# A helical minibinder on an Exiguobacterium hydrolase

The binder covered a mixed surface of an AB hydrolase-1 domain-containing protein from Exiguobacterium, where aromatic and aliphatic side chains on helices lay beside charged groups and loops.

Target sequence: MERTIQQQGKQVTYYDNGSTGRPLLLLPSLGGTYQDWSDILTKLALDYRVVSFHPHEWSEDYMNGTTGILQQIEQILNVADITTPVTLVGHSYGGLVAQAFALRQPEHVAGLVLVDATSVDLQELDQLDTPTLDQEGDDAVWIERFAELATATDLRDRFPDGDDRTDWNPAYYQAMHAIISKWKTDAKALQPLMRDLGFPMTVLGRDKTKSIQTMMAAGFPEDELERMENKWQDLIRRQANLSYQANVTFVPGASHLMHHDCPDVVASAILTLHQPKEFTV

Starting binder: MKIEIVENRKGLTKKEVMKVIKELGNYAPFLANLFKFRLEELGDDEEKLEELREKLFRVVDVVNE

Computed backbone of the complex, before any changes:
Amino acid sequence: MERTIQQQGKQVTYYDNGSTGRPLLLLPSLGGTYQDWSDILTKLALDYRVVSFHPHEWSEDYMNGTTGILQQIEQILNVADITTPVTLVGHSYGGLVAQAFALRQPEHVAGLVLVDATSVDLQELDQLDTPTLDQEGDDAVWIERFAELATATDLRDRFPDGDDRTDWNPAYYQAMHAIISKWKTDAKALQPLMRDLGFPMTVLGRDKTKSIQTMMAAGFPEDELERMENKWQDLIRRQANLSYQANVTFVPGASHLMHHDCPDVVASAILTLHQPKEFTV
Amino acid sequence: MKIEIVENRKGLTKKEVMKVIKELGNYAPFLANLFKFRLEELGDDEEKLEELREKLFRVVDVVNE
């Protein structure tokens, strides 16, 4: 259920399922929405009180990158009256934010599920011999696009089947611009903080074969895709260094949006996170 | 079926192509964003629209398999 509150003189909206279970903060990807998690949220409702929000709708603190979003997290936990350690579920960039929060405030984190999450070592992708991918996927290309769209006054004409929360909202593009401009620097700032936090943790990674096949259909060279996907898997495996209790699973058939295409696997990872192994049959 | 099959692929307007791109965004968000911006950039250029439709539906077919 979405809730509306006053925050710094402005009405903001966030998700709170109102359950009495363990507190869980869901952090979708940049540009993602918690509504895309509806099947998973239904499965979690008996065990978890789930809260979630969109940074561009909450406040302008996203202009400071992950540091600003961590301030937003503190605000939503306070508004929701969550005073016990929270379970974090982070997808993609939301996973980088989750790692940042866990490293800076470990006493407030009960556990962590990373869903194909952005690595603290994200800059290593720039070292790969992937010139075709770089032409289309380089941060500078997307930074320029989002900067222009953030000031555009004709978004409805440019994106004729858009929506008010993303395609037609300049604040959405301002958030995309601000975050992508900083995310490699923000990830790098976490590297000296990396340590074993000891909480229950699960890391889910996508199926590289599925990703390669889809991108090849768009015309990208297989050899570049293999280099990128192999590095991505290496970076996913490294996320387990945050906890000696971590496990890593590469989900067969899963895309980057595995909450959409493999929702039962993602839900199971969350539902079993706090269960002792000897307890299950 | 993940993404709805469209029989008249060559006749789709920009608006109809955008709907397919948005569905693709549930499976391949990088490609969906790339197609979205390519669609905006091509304006009224019908030759570029045809090239985009061909590439888009190759991707859709892989997603649907």

The binder had 65 residues in three helices; every residue numbered above 100 here belongs to the target. All structures and outcomes came from computation, and none was measured in an experiment. Each variant was compared with its parent, the best design up to that point.

## 1. Y27W/K36N

Binder Tyr27 rested on target His260, while Lys36 touched Phe159 and formed a salt bridge with Asp167. Predicted binding was essentially unchanged. Trp27 kept the histidine contact and reached Asp261, but Asn36 lost the salt bridge. Either both substitutions were tolerated or their effects cancelled.

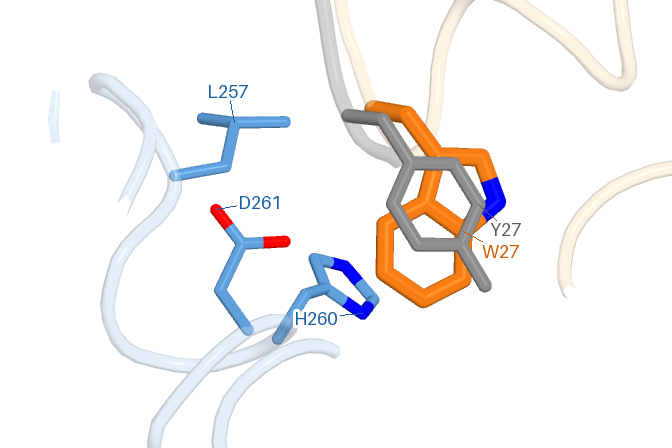
Y27W beside target Leu257, His260 and Asp261, with the old side chain gray, the new one orange and target residues blue. Each close-up shows one of several predicted models, with close polar atoms joined by dashes; the text goes by what most predictions agree on, which may be fewer bonds.

## 2. K19L/V59F

Lys19 in helix 1 lay against target Asp161, and Val59 in helix 3 against Ala217 and Ala218. The variant ranked far lower and could not be placed reliably on the target. Phenylalanine may have been too bulky for the alanine surface, or leucine unsuited to an acidic neighbor, but no dependable contacts were available to decide.

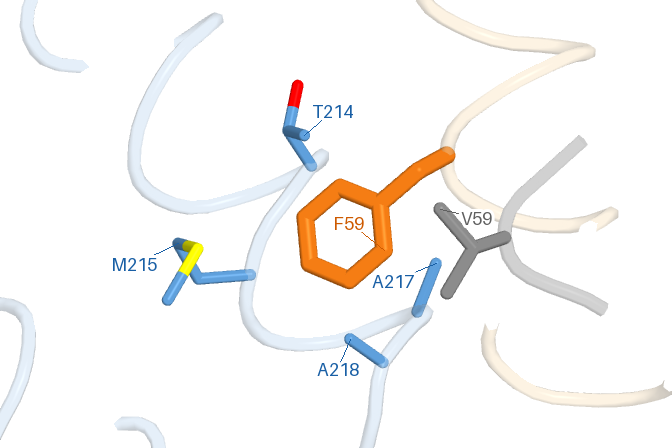
V59F with target Thr214, Met215, Ala217 and Ala218.

## 3. P29M/R58F

Pro29 touched target Leu257, and Arg58 donated a hydrogen bond to the backbone of Ala217. Predicted binding was weaker. Both new residues kept the same neighbors, but phenylalanine could not make the hydrogen bond. Losing proline's rigidity near the start of helix 2 may also have mattered.

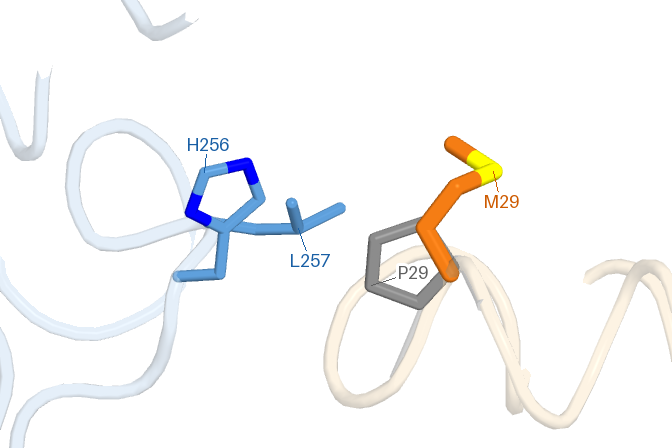
P29M with target His256 and Leu257.

## 4. N26D/Y27M

Asn26 and Tyr27 both leaned on target His260, the former also making a backbone hydrogen bond. This pair reduced predicted binding. Asp26 stayed against the histidine without that bond, and Met27 only grazed Ser255 and Leu257. Since tryptophan had preserved the His260 contact, a flat ring probably suited this site better than a flexible chain.

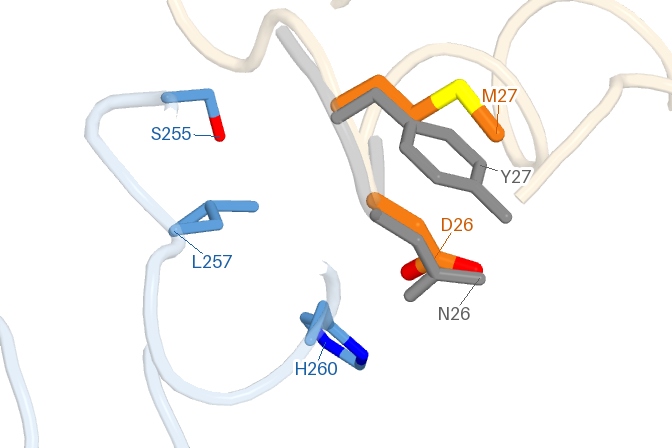
N26D/Y27M with target Ser255, Leu257 and His260.

## 5. N33M/E40D

In helix 2, Asn33 touched target Trp142 and Glu40 paired with Arg158. Predicted binding improved, and this variant became the parent. Met33 spanned Trp142 and Phe146, while Asp40 formed salt bridges with both Arg145 and Arg158 and touched Phe159. Wider coverage of the aromatic patch and a better-placed carboxylate were both plausible causes.

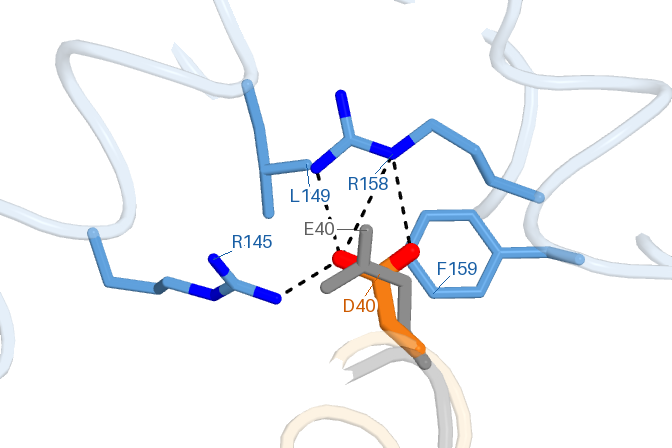
E40D with target Arg145, Leu149, Arg158 and Phe159.

## 6. M33L/K36I

Met33 covered target Trp142 and Phe146; Lys36 touched Phe159, paired with Asp167 and hydrogen-bonded to Tyr173. The variant ranked lower. Leu33 no longer reached Phe146, and Ile36 retained only Phe159. The branched side chains apparently sacrificed reach and polar bonding, although their separate costs were unknown.

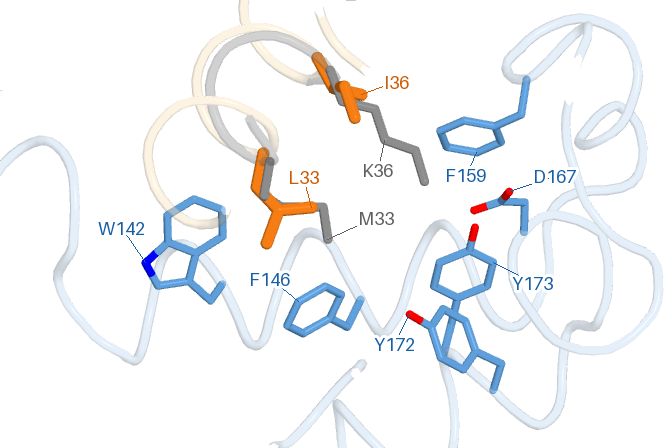
K36I and M33L with target Trp142, Phe146, Phe159, Asp167, Tyr172 and Tyr173.

## 7. K22R/E54D

Lys22 hydrogen-bonded to the backbone of target Asp161, whereas Glu54 had no persistent partner. Predicted binding stayed about level. Arg22 gave up the bond and settled against Gly162, and Asp54 remained out of contact. Both substitutions conserved charge, which may explain their small effect.

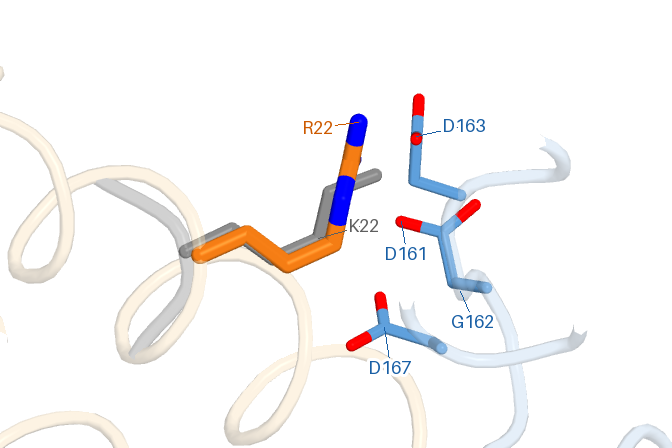
K22R with target Asp161, Gly162, Asp163 and Asp167.

## 8. I3V/R38K

Ile3 lay away from the interface, and Arg38 formed a salt bridge with target Glu136. The ranking hardly moved. Val3 also stayed clear of the target, and Lys38 preserved the bridge, suggesting that either basic side chain could serve this glutamate.

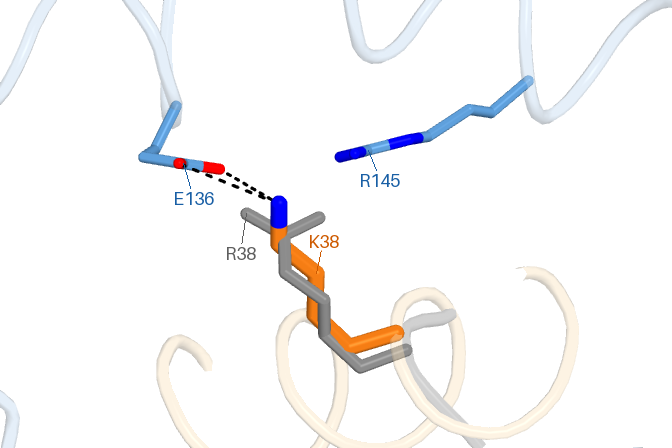
R38K with target Glu136 and Arg145.

## 9. M18Q/V63P

Met18 brushed target Pro160 and Asp167, and Val63 brushed Lys210 and Thr214. Predicted binding was reduced. Gln18 gained hydrogen bonds to Asp167 and the Asp161 backbone, but Pro63 made no lasting contact, and His260 lost both the Asn26 hydrogen bond and the Tyr27 contact. Proline, which lacks a backbone amide hydrogen, may have disturbed the end of helix 3.

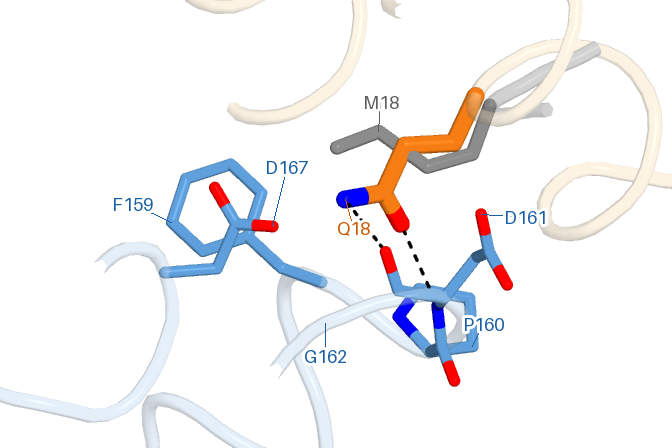
M18Q with target Phe159, Pro160, Asp161, Gly162 and Asp167.

## 10. L31Y/K55M

Leu31 nestled against target Thr214, Met215 and Ala218, and Lys55 also touched Ala218. Weaker binding was predicted. Tyr31 lost Ala218, Met55 barely reached it, and binder Val62 came away from Ala217. The larger ring may have disrupted a close fit against this target helix, though the methionine could have contributed.

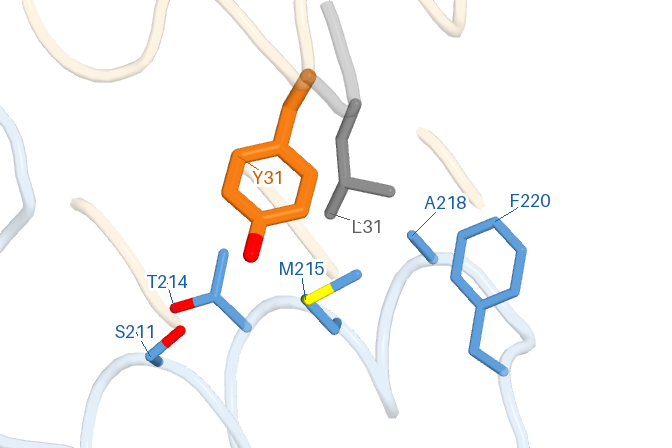
L31Y with target Ser211, Thr214, Met215, Ala218 and Phe220.

## 11. M18K/K36Q

Met18 lay loosely by target Pro160 and Asp167, while Lys36 engaged Phe159, Asp167 and Tyr173. There was little change in predicted binding. Lys18 hydrogen-bonded to the backbone of Asp157 and Arg158, Gln36 bonded to that of Arg158, and binder Lys22 took over the Asp167 salt bridge. This region seemed to accept alternative polar networks.

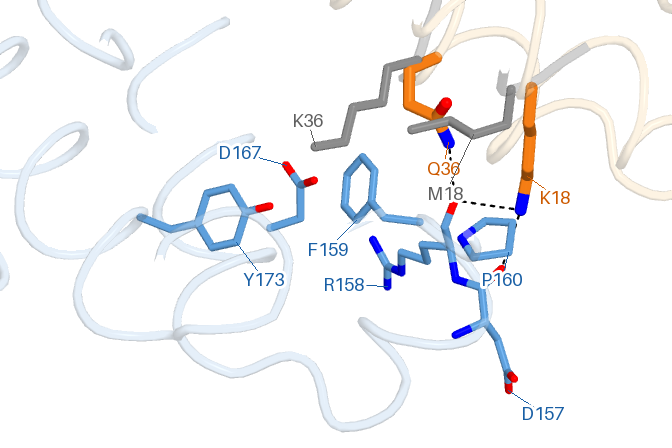
K36Q and M18K with target Asp157, Arg158, Phe159, Pro160, Asp167 and Tyr173.

## 12. N26D/M33Q

Asn26 touched target His260 and made a backbone hydrogen bond with it, and Met33 lay across Trp142 and Phe146. The variant ranked alongside its parent. Asp26 and Gln33 preserved these interactions. Glutamine's similar length apparently let it stand in for methionine, and the tolerance of Asp26 pointed to Y27M as the likelier liability in variant 4.

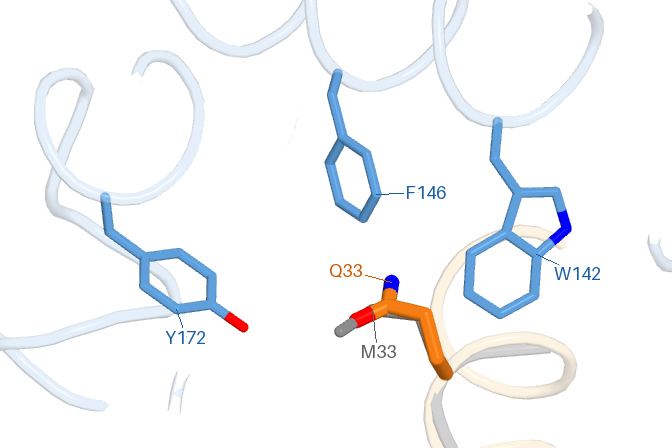
M33Q with target Trp142, Phe146 and Tyr172.

## 13. E41D/R58K

In the parent, Glu41 only just reached target Arg145, and Arg58 only just reached Ala217. Predicted binding was much the same. Asp41 formed a salt bridge with Arg145, Lys58 remained marginal, and binder Lys55 lost Ala218. The new ion pair may have gained little because Asp40 already engaged that arginine in the parent.

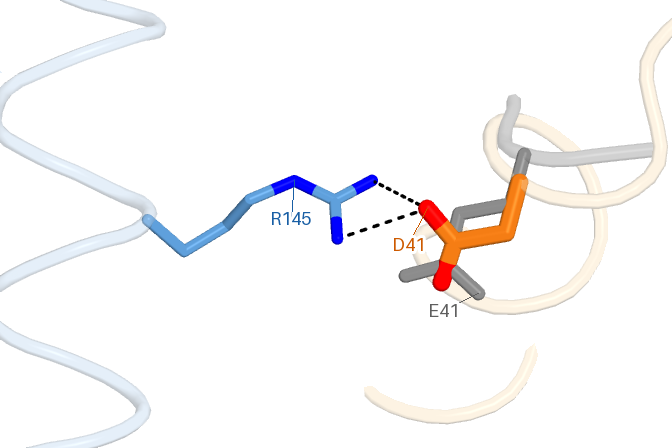
E41D with target Arg145.

## 14. K22R/E65D

Lys22 bonded to the backbone of target Asp161, and the terminal Glu65 skimmed Lys210. These substitutions left predicted binding nearly unchanged. This time Arg22 kept the hydrogen bond and added a salt bridge to Asp161, while Asp65 lost contact. Arginine had now adopted different arrangements without evident benefit, suggesting a permissive site.

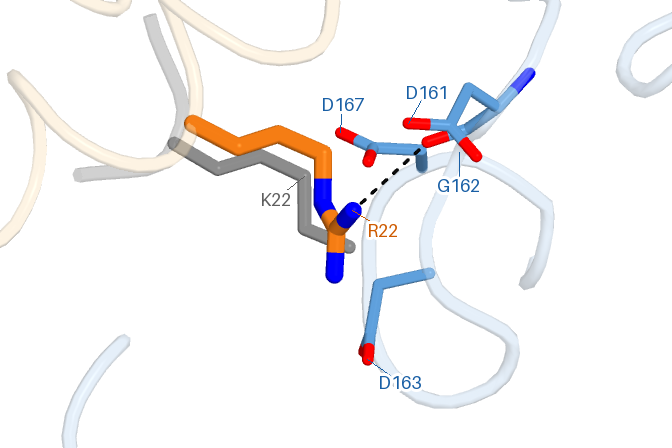
K22R with target Asp161, Gly162, Asp163 and Asp167.

## 15. Y27L/F37E

Tyr27 rested on target His260, and Phe37 lay among Trp142, Arg145, Phe146 and Leu149. Predicted binding weakened. Leu27 left the histidine and made a backbone hydrogen bond with Ser255; Glu37 paired with Arg145 but abandoned its nonpolar neighbors. The new polar bonds probably could not repay the loss of aromatic packing at the two sites.

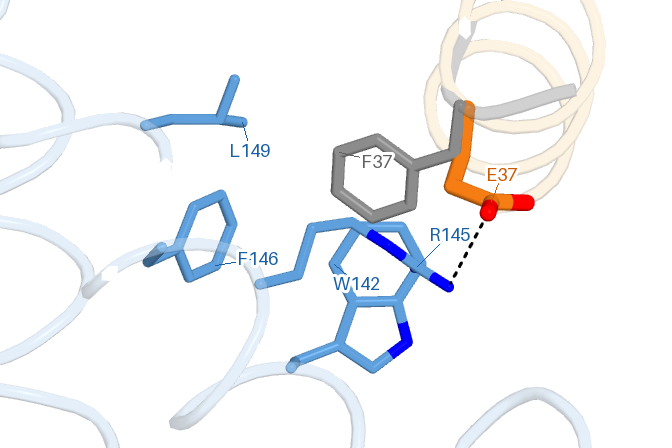
F37E with target Trp142, Arg145, Phe146 and Leu149.

## 16. Y27R/E65G

Tyr27 lay against target His260, while Glu65 made only glancing contact with Lys210. The design ranked below its parent. Arg27 exchanged His260 for a salt bridge with Asp261 and approached the like-charged Lys210; Gly65 had no partner. Because losing the terminal contact had been tolerated in variant 14, removal of the ring was the likelier cause.

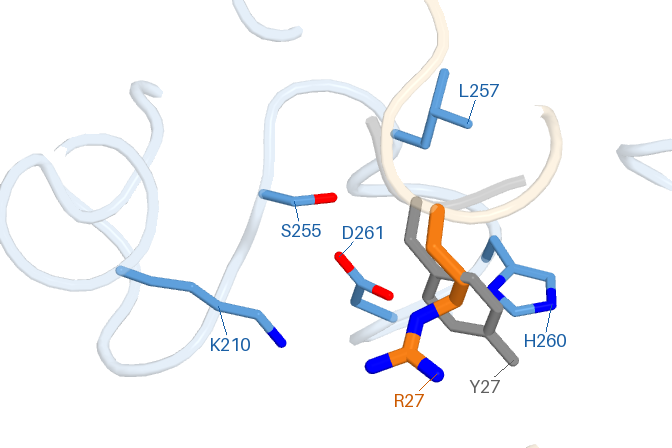
Y27R with target Lys210, Ser255, Leu257, His260 and Asp261.

## 17. M33Q/K55T

Met33 spanned target Trp142 and Phe146, and Lys55 touched Ala218. Predicted binding was stronger, and the variant replaced the parent. Gln33 and Thr55 kept those partners. Elsewhere, binder Met18 settled against Phe159 and Asp167, and Arg58 regained its hydrogen bond to the Ala217 backbone. M33Q had brought no gain alongside N26D, hinting that compact threonine helped seat helix 3, but neither substitution was tested alone.

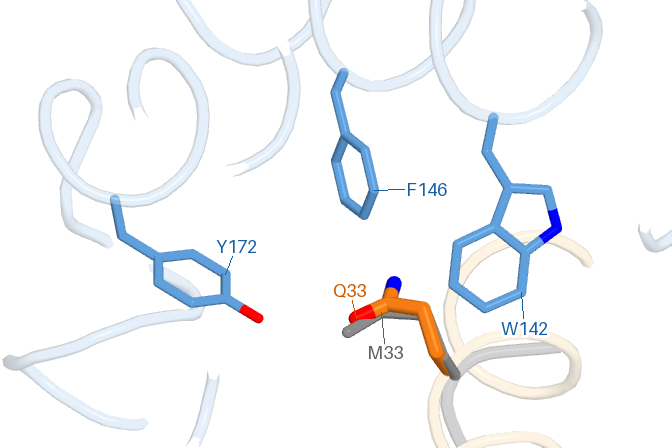
M33Q with target Trp142, Phe146 and Tyr172.

## The resulting design

Variant 17 was the best overall, differing from the start by N33Q/E40D/K55T. It ranked far higher than the starting binder, and its interface was predicted with confidence.

Final binder: MKIEIVENRKGLTKKEVMKVIKELGNYAPFLAQLFKFRLDELGDDEEKLEELRETLFRVVDVVNE

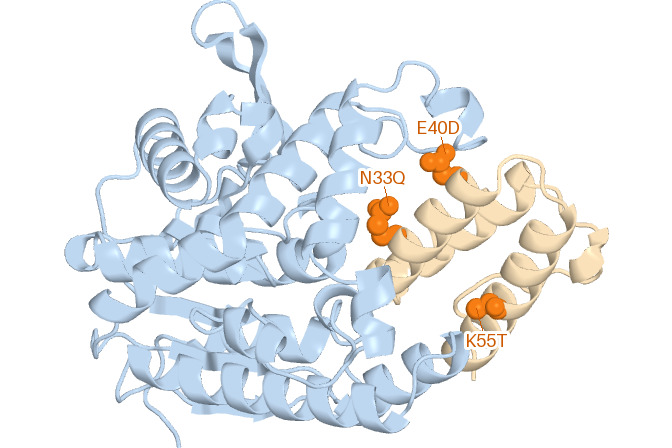
The whole final complex, with the target pale blue, the binder pale orange and side chains that differ from the start as orange spheres.

## What the predictions favored

Helix 2 carried the core of the interface. The predictions favored hydrophobic residues there: Phe30 and Phe37 at target Trp142, Leu31 at Met215 and Ala218, and Leu34 at Phe220, although positions 30 and 34 were never varied. At position 33, unbranched methionine or glutamine reached both Trp142 and Phe146. Position 27 favored an aromatic ring against His260, and helix 3 fared best with compact Thr55 and Val59 facing Ala217 and Ala218.

Around this core, the favored designs placed aspartate at position 40 near target Arg158, a basic residue at 38 opposite Glu136, and polar or basic residues at 22 and 36 along the acidic loop. Additional hydrogen bonds and salt bridges did not reliably improve predicted binding.

Because substitutions came in pairs, the warnings remained inferences. The predictions argued against trading the rings at 27 and 37 for aliphatic or charged groups, adding bulk at 31 or 59, putting nonpolar residues at 19, 36 or 58, and introducing proline into helix 3.